# A nanobody against an NlpC/P60 domain protein

The starting design is a nanobody modelled against an NlpC/P60 domain-containing protein from Hyphomicrobiales, which it meets with both loops and framework.

Target sequence: MMIEVSPAEASPGALVLFRMKPRAIAKHVGILTEPGAFLHAYERLGVIEEPLTQSWRRRIAFAFLFPQR

Starting design: QVQLQESGGGLVQAGGSLRLSCAGSGRTSGLDLMAWFRQAPGKEREFVSSIDLRTGSPVYRDSVKGRFTIARDNAANAVYLQMNSLKPEDTAVYYCAAIDMREPAMYWGQGTQVTVSS

Co-folded model of the target and the binder:
Amino acid sequence: MMIEVSPAEASPGALVLFRMKPRAIAKHVGILTEPGAFLHAYERLGVIEEPLTQSWRRRIAFAFLFPQR
Amino acid sequence: QVQLQESGGGLVQAGGSLRLSCAGSGRTSGLDLMAWFRQAPGKEREFVSSIDLRTGSPVYRDSVKGRFTIARDNAANAVYLQMNSLKPEDTAVYYCAAIDMREPAMYWGQGTQVTVSS
Repeated sequence: MMIEVSPAEASPGALVLFRMKPRAIAKHVGILTEPGAFLHAYERLGVIEEPLTQSWRRRIAFAFLFPQR
Repeated sequence: QVQLQESGGGLVQAGGSLRLSCAGSGRTSGLDLMAWFRQAPGKEREFVSSIDLRTGSPVYRDSVKGRFTIARDNAANAVYLQMNSLKPEDTAVYYCAAIDMREPAMYWGQGTQVTVSS
């Protein structure tokens, strides 16, 4: 069960949705790995980890946590 | 609906090895990624490793590079985490996750305990 949280509350294991352009639907998925990094599918490279730069942080529109059992 | 089941956890002495398995069942054909996270008591959950299910390309947390190896077995819908040179700080519950990046959807297993004694 996912629980929506603010982008600032996202933590490792969170699923985030990025809005890649103003007014676009937030559909680009990332998975946080560390406070400053995330996994996502990147063009023809497949799933890679990238630094969660300020540019990427500003694009987070939604974040979801999966509660521990 | 995807169900994940971890196995292979246990108690091992420092320097030892364990192999974790994560078996997936249900509608697994849409999955893009399988990953391992871990959580020690009182700490935040942390990423350990992932594998791209289409390319086989792995990602590792820096602290486990060279010690842990992730591998997939697409025929068995499973991934394995070979953990070598284990340290007490690797002690945690290890969770398997599977991600469909297009739905999107994320599925989690129930966890398997790994305890590394000094």

Numbering runs sequentially along each chain, without an antibody scheme. The binder's Leu33 (CDR1) and Asp52 (CDR2) meet target Val47, on a strand. CDR3 lies across target Leu15, Val29, Ile31 and His40, while the framework reaches Gly13 and the target's tail, from Phe66 onward.

All structures here are predicted, and every effect on binding is a computational judgement of the modelled interface, not a measurement. Mutations are always in the binder, and each design is compared with the working design, the best so far.

## CDR1 and CDR2 along the target's strands

Q: What does phenylalanine in place of Leu33 do?

A: It underperforms the starting design in silico. Leucine rests against target Val47, whereas the phenylalanine design cannot be placed with confidence. Both are hydrophobic, so the rigid ring may simply fit less well.

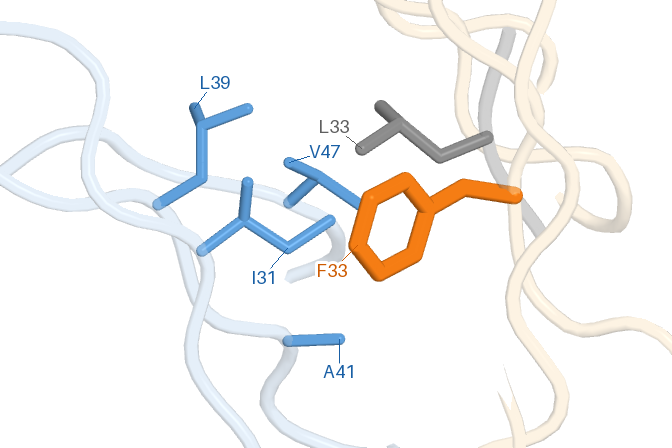
Phenylalanine in place of Leu33 near target Leu39 and Val47, with the old side chain gray, the new one orange and target residues blue. Dashes in these pictures mark polar contacts in a single prediction; the text goes by what most predictions agree on, which may be fewer bonds.

Q: How does CDR2 take glutamate in place of Asp52 with proline in place of Val59?

A: The pair underperforms in silico. Asp52 hydrogen-bonds to the backbone of target Val47, and Val59 lies against target Leu39 and Glu49. No reliable pose emerges with the longer acid and the proline, and either could be responsible.

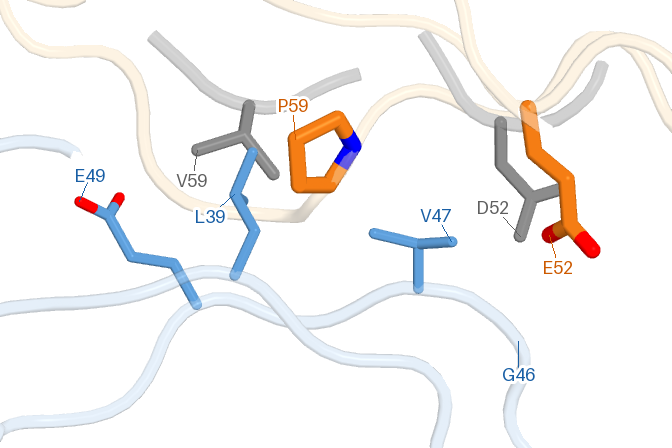
Glutamate in place of Asp52 and proline in place of Val59, near target Leu39, Val47 and Glu49.

## CDR3 and the neighbouring loops

Q: What about methionine in place of Ala105, in CDR3?

A: This design outperforms in silico and becomes the working design. Alanine has no consistent target contact, while methionine just grazes target Leu15. Its longer nonpolar chain may extend the hydrophobic interface, though so light a touch is a thin explanation.

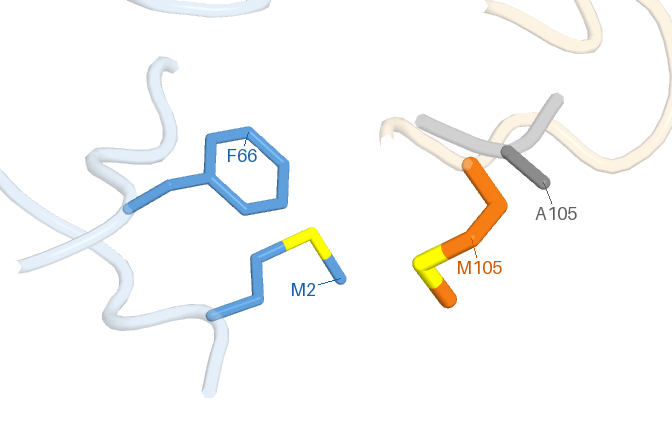
Methionine in place of Ala105, with target Met2 and Phe66.

Q: What follows from lysine in place of Leu33 and proline in place of Ser50?

A: In silico, the design underperforms badly. Leu33 meets target Val47 and Ser50 brushes target Leu39, but the new design's placement is uncertain. A charge beside nonpolar residues or a proline constraining the backbone could each be costly.

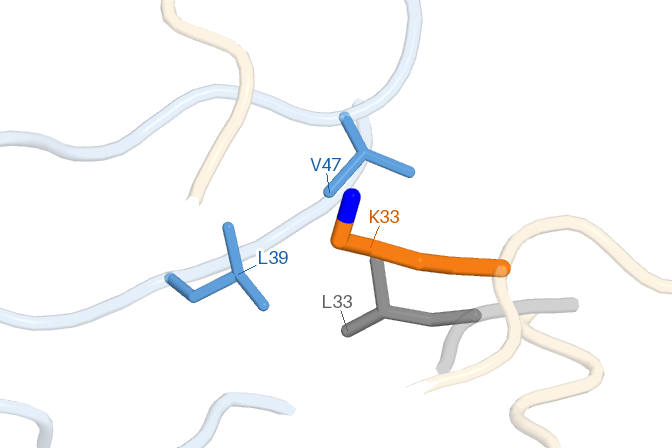
Lysine in place of Leu33, near target Leu39 and Val47.

Q: How does threonine in place of Pro104 fare?

A: It underperforms in silico. Proline sits against target Leu15 and Val29, while threonine meets Leu17 instead. The proline ring probably both fits that nonpolar patch and holds CDR3 in shape.

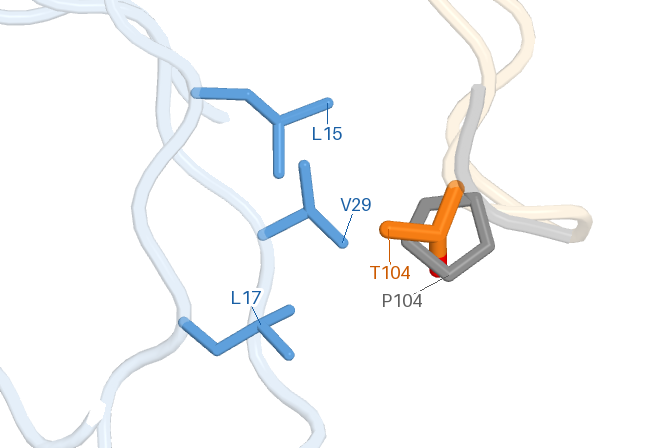
Threonine in place of Pro104, with target Leu15, Leu17 and Val29.

Q: What does threonine in place of Ser50 do?

A: The result underperforms in silico by a wide margin. Serine only skims target Leu39, yet one added methyl group leaves the pose unresolved. There may be little room here for a branched side chain.

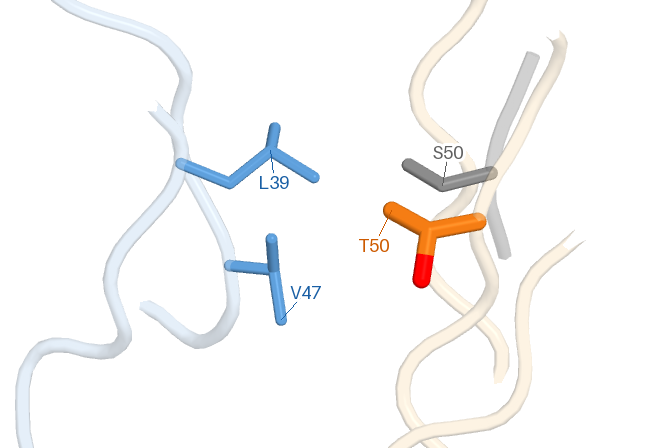
Threonine in place of Ser50, near target Leu39 and Val47.

Q: And phenylalanine in place of Asp52 with histidine in place of Pro104?

A: Together they underperform heavily in silico. Phenylalanine cannot make aspartate's side-chain hydrogen bond to target Val47, and histidine replaces the ring that meets target Leu15 and Val29. No dependable pose remains, and the two effects cannot be separated.

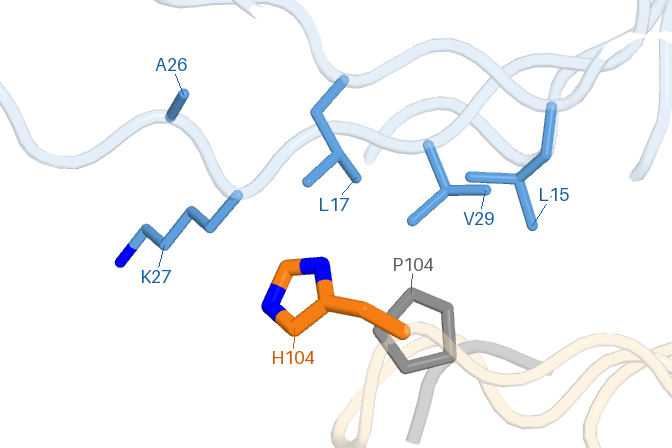
Histidine in place of Pro104, near target Leu15, Leu17 and Val29.

Q: What happens with arginine in place of Leu33?

A: Arginine underperforms sharply in silico. Leucine's contact with target Val47 gives way to an uncertain placement. A long, charged side chain seems ill suited to this nonpolar spot, so lysine may also have contributed to the earlier loss.

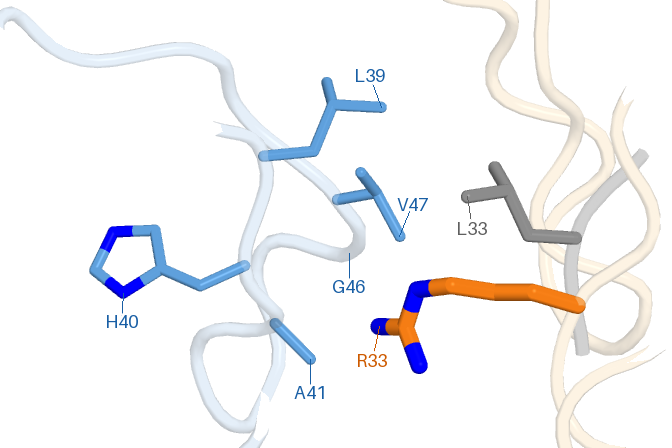
Arginine in place of Leu33, near target Leu39, Ala41 and Val47.

Q: What comes of serine in place of Gly30 and glycine in place of Arg102?

A: The pair outperforms in silico, and both mutations join Met105 in the working design. Neither position touches the target consistently, before or after, and binder Met101 loses its contact with target Val47. The contacts do not explain the gain, and neither mutation can be credited alone.

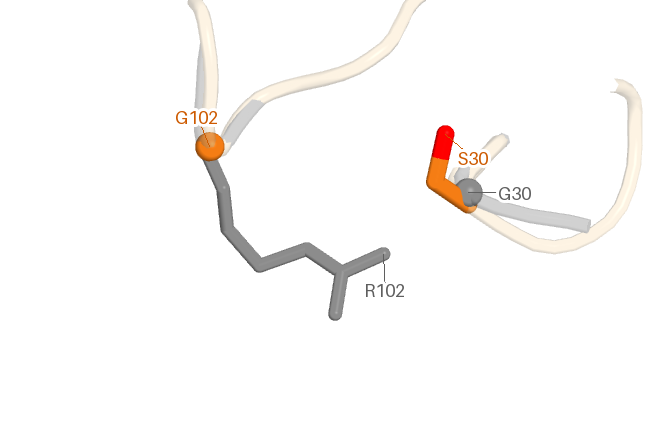
Serine in place of Gly30 and glycine in place of Arg102, with no target residue close enough to draw.

Q: How does lysine in place of Pro104 compare?

A: It underperforms the working design in silico. Lysine keeps target Val29 and reaches Leu17 and Lys27, while binder Met101 picks up target Ala41 and Val47. Like threonine, however, lysine gives up target Leu15 and proline's rigidity, which may matter more than the added contacts.

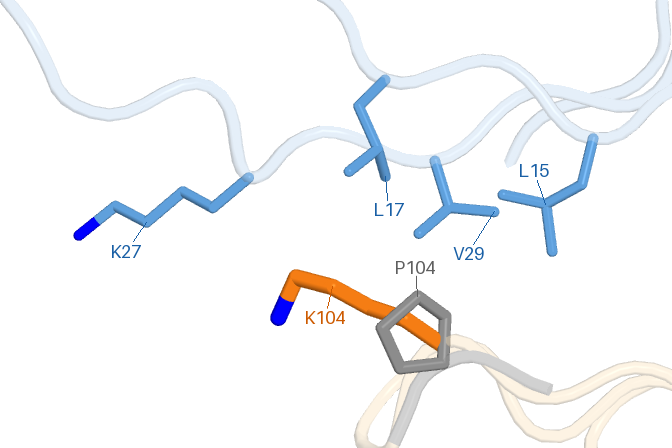
Lysine in place of Pro104, with target Leu15, Leu17, Lys27 and Val29.

Q: What about phenylalanine in place of Val59 with valine in place of Pro104?

A: This combination underperforms severely in silico. The old residues meet target Leu39 and Glu49, and Leu15 and Val29, respectively, but their replacements yield no trustworthy pose. Staying nonpolar at both positions is apparently not enough.

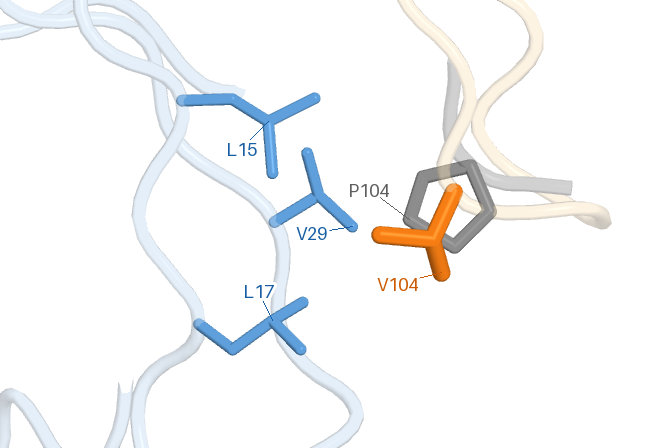
Valine in place of Pro104, near target Leu15, Leu17 and Val29.

## Around target His40 and Val47

Q: What is the effect of tyrosine in place of Leu33 and glutamate in place of Met101?

A: The design underperforms greatly in silico. Leu33 lies against target Val47 and Met101 against target His40, and without them the prediction settles on no clear pose. Either the bulky ring or the new charge could be the cause.

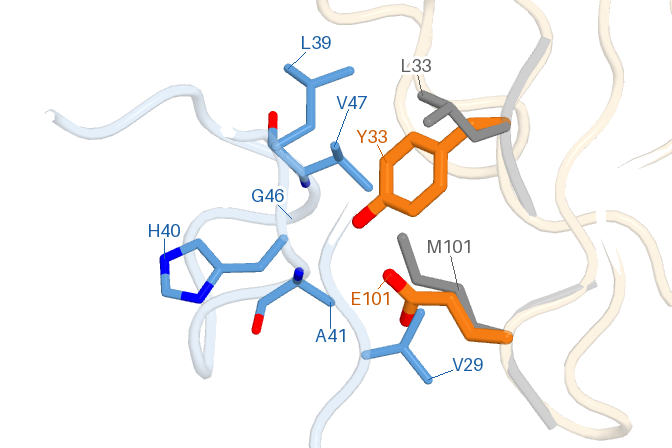
Tyrosine in place of Leu33 and glutamate in place of Met101, laid onto the earlier design's pose near target Val29, His40 and Val47.

Q: How does tryptophan in place of Asp52 fare?

A: In silico it underperforms by a long way. Tryptophan contacts target Ala41 and Val47, and binder Met105 reaches target Met2. But the hydrogen bond to the Val47 backbone disappears, as does binder Val59's contact with target Glu49. Nonpolar contact seems a poor substitute for aspartate's precise fit.

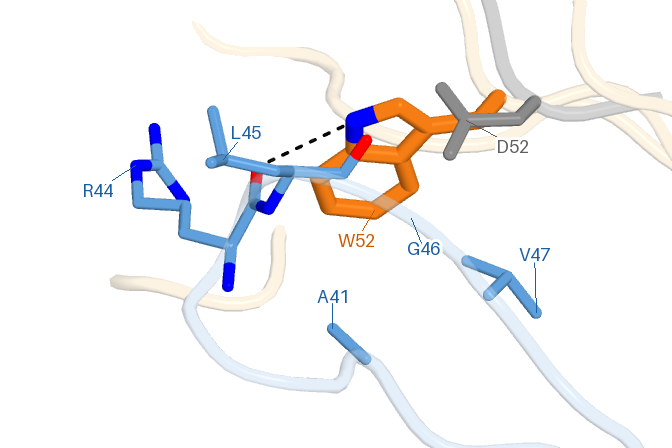
Tryptophan in place of Asp52, with target Ala41, Gly46 and Val47.

Q: What does alanine in place of Leu33 do?

A: Alanine outperforms in silico and is carried into the working design. It still contacts target Val47, while binder Met101 regains Val47 and Met105 meets target Met2. Given how the larger residues fare here, a small side chain probably lets the surrounding loops settle closer.

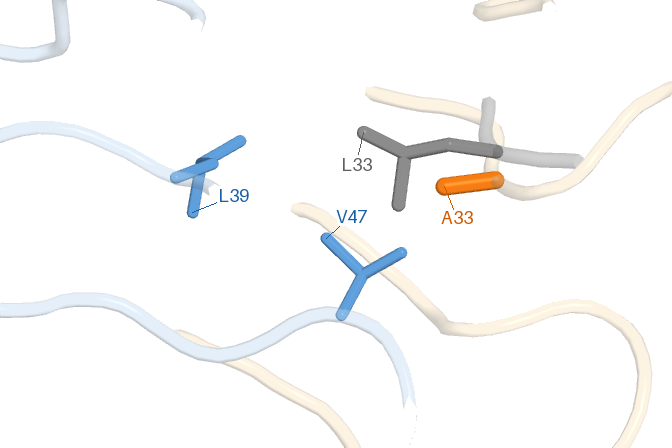
Alanine in place of Leu33, with target Leu39 and Val47.

Q: What follows from methionine in place of Asp52 and asparagine in place of Val59?

A: They underperform steeply in silico. Asp52 now nestles against target Gly46 and Val47, keeping its hydrogen bond, and Val59 covers target Leu39 and Glu49. Swapping polar for nonpolar at one site and the reverse at the other leaves no convincing pose, with the cost impossible to apportion.

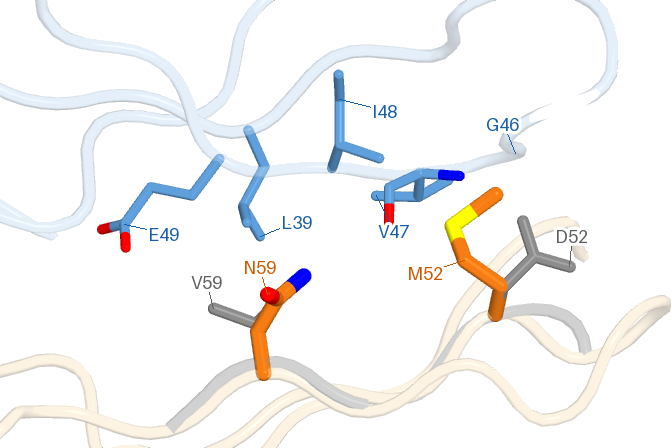
Methionine in place of Asp52 and asparagine in place of Val59, laid onto the earlier design's pose near target Leu39, Gly46, Val47 and Glu49.

Q: And tyrosine in place of Asp52?

A: It too underperforms heavily in silico. Aspartate's contacts with target Gly46 and Val47 give way to an uncertain pose. Tyrosine can hydrogen-bond, but its hydroxyl probably sits too far out to reach the same backbone site.

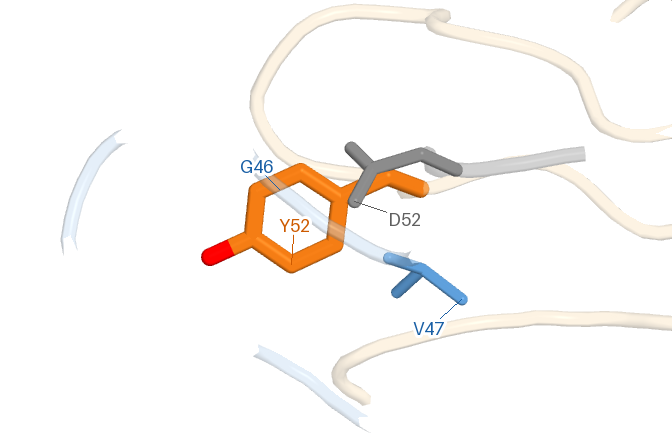
Tyrosine in place of Asp52, near target Gly46 and Val47.

Q: What happens with isoleucine in place of Val59?

A: The design underperforms in silico. Isoleucine keeps target Glu49 but trades Leu39 for Ile48. The extra carbon appears to shift the contact away from a spot that valine fits.

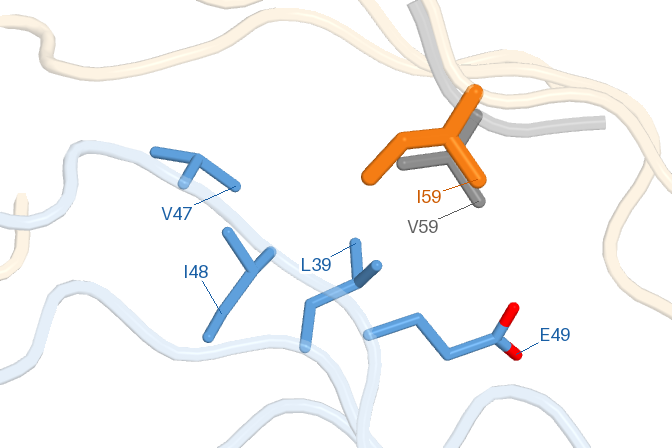
Isoleucine in place of Val59, with target Leu39, Ile48 and Glu49.

Q: How does CDR1 take tyrosine in place of Asp32?

A: This mutation underperforms in silico by a large margin. Aspartate only grazes target Val47, while tyrosine lies against target Ala41. Elsewhere, binder Met101 loses target Val47 and binder Glu44 loses target Pro12, suggesting that the change disturbs how the whole nanobody sits.

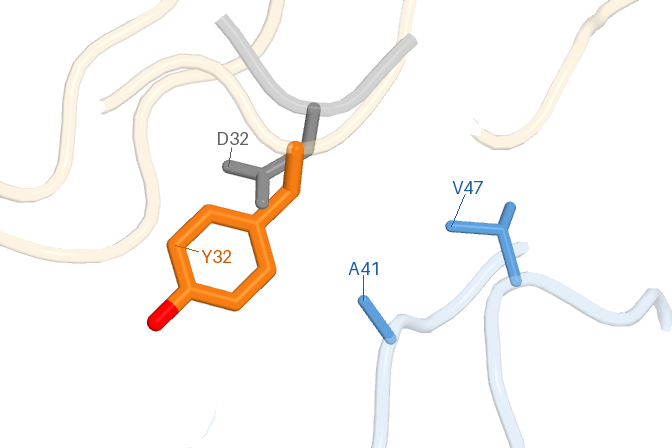
Tyrosine in place of Asp32, with target Ala41 and Val47.

Q: What about proline in place of Asp32 with leucine in place of Ile99?

A: The pair underperforms badly in silico. Proline skims target Val47 as aspartate does, and leucine meets target Ile31 as isoleucine does. These contacts explain neither the loss nor which mutation causes it.

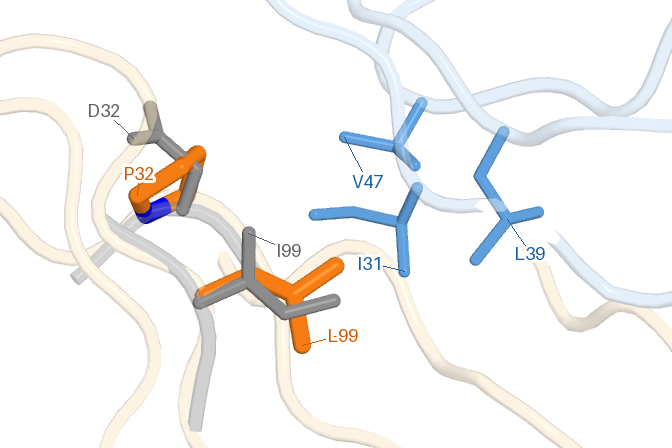
Proline in place of Asp32 and leucine in place of Ile99, with target Ile31, Leu39 and Val47.

## The whole interface

The best design overall carries Ser30, Ala33, Gly102 and Met105. It far outperforms the starting design in silico, and its interface is predicted with moderate confidence.

Final design: QVQLQESGGGLVQAGGSLRLSCAGSGRTSSLDAMAWFRQAPGKEREFVSSIDLRTGSPVYRDSVKGRFTIARDNAANAVYLQMNSLKPEDTAVYYCAAIDMGEPMMYWGQGTQVTVSS

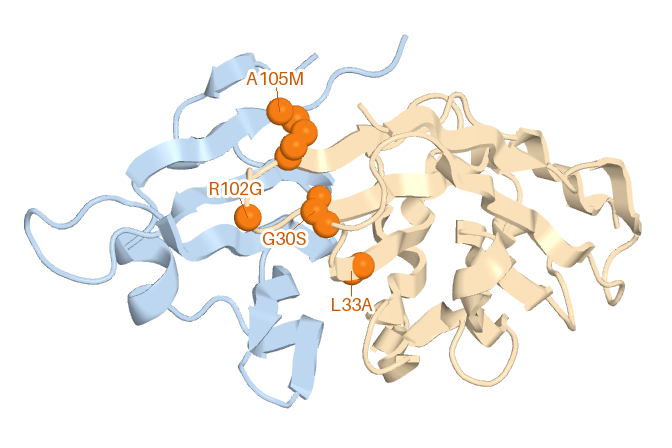
The final complex, with the target pale blue, the binder pale orange and side chains that differ from the start as orange spheres.

Around target Val47, the predictions favor a close fit: a small nonpolar residue at binder position 33, and the short Asp52 hydrogen-bonding to the target's backbone. Nearby, they favor keeping binder Asp32, Ser50 and Val59.

Across target Met2, Leu15, Val29, Ile31 and His40, they favor a nonpolar CDR3, with the rigid Pro104 and a longer side chain at 105. Binder Ile99, Met101 and Met106 complete this surface, though none is tested alone. The framework contacts are also untested: binder Phe37 and Trp108 meet target Gly13, Phe47 meets target Thr33 and Leu39, and Arg45 hydrogen-bonds to the backbone of target Phe66.

The predictions argue against bulky or positively charged residues at binder position 33, aromatic rings at 32 or 52, even one extra carbon at 50 or 59, and replacing Pro104.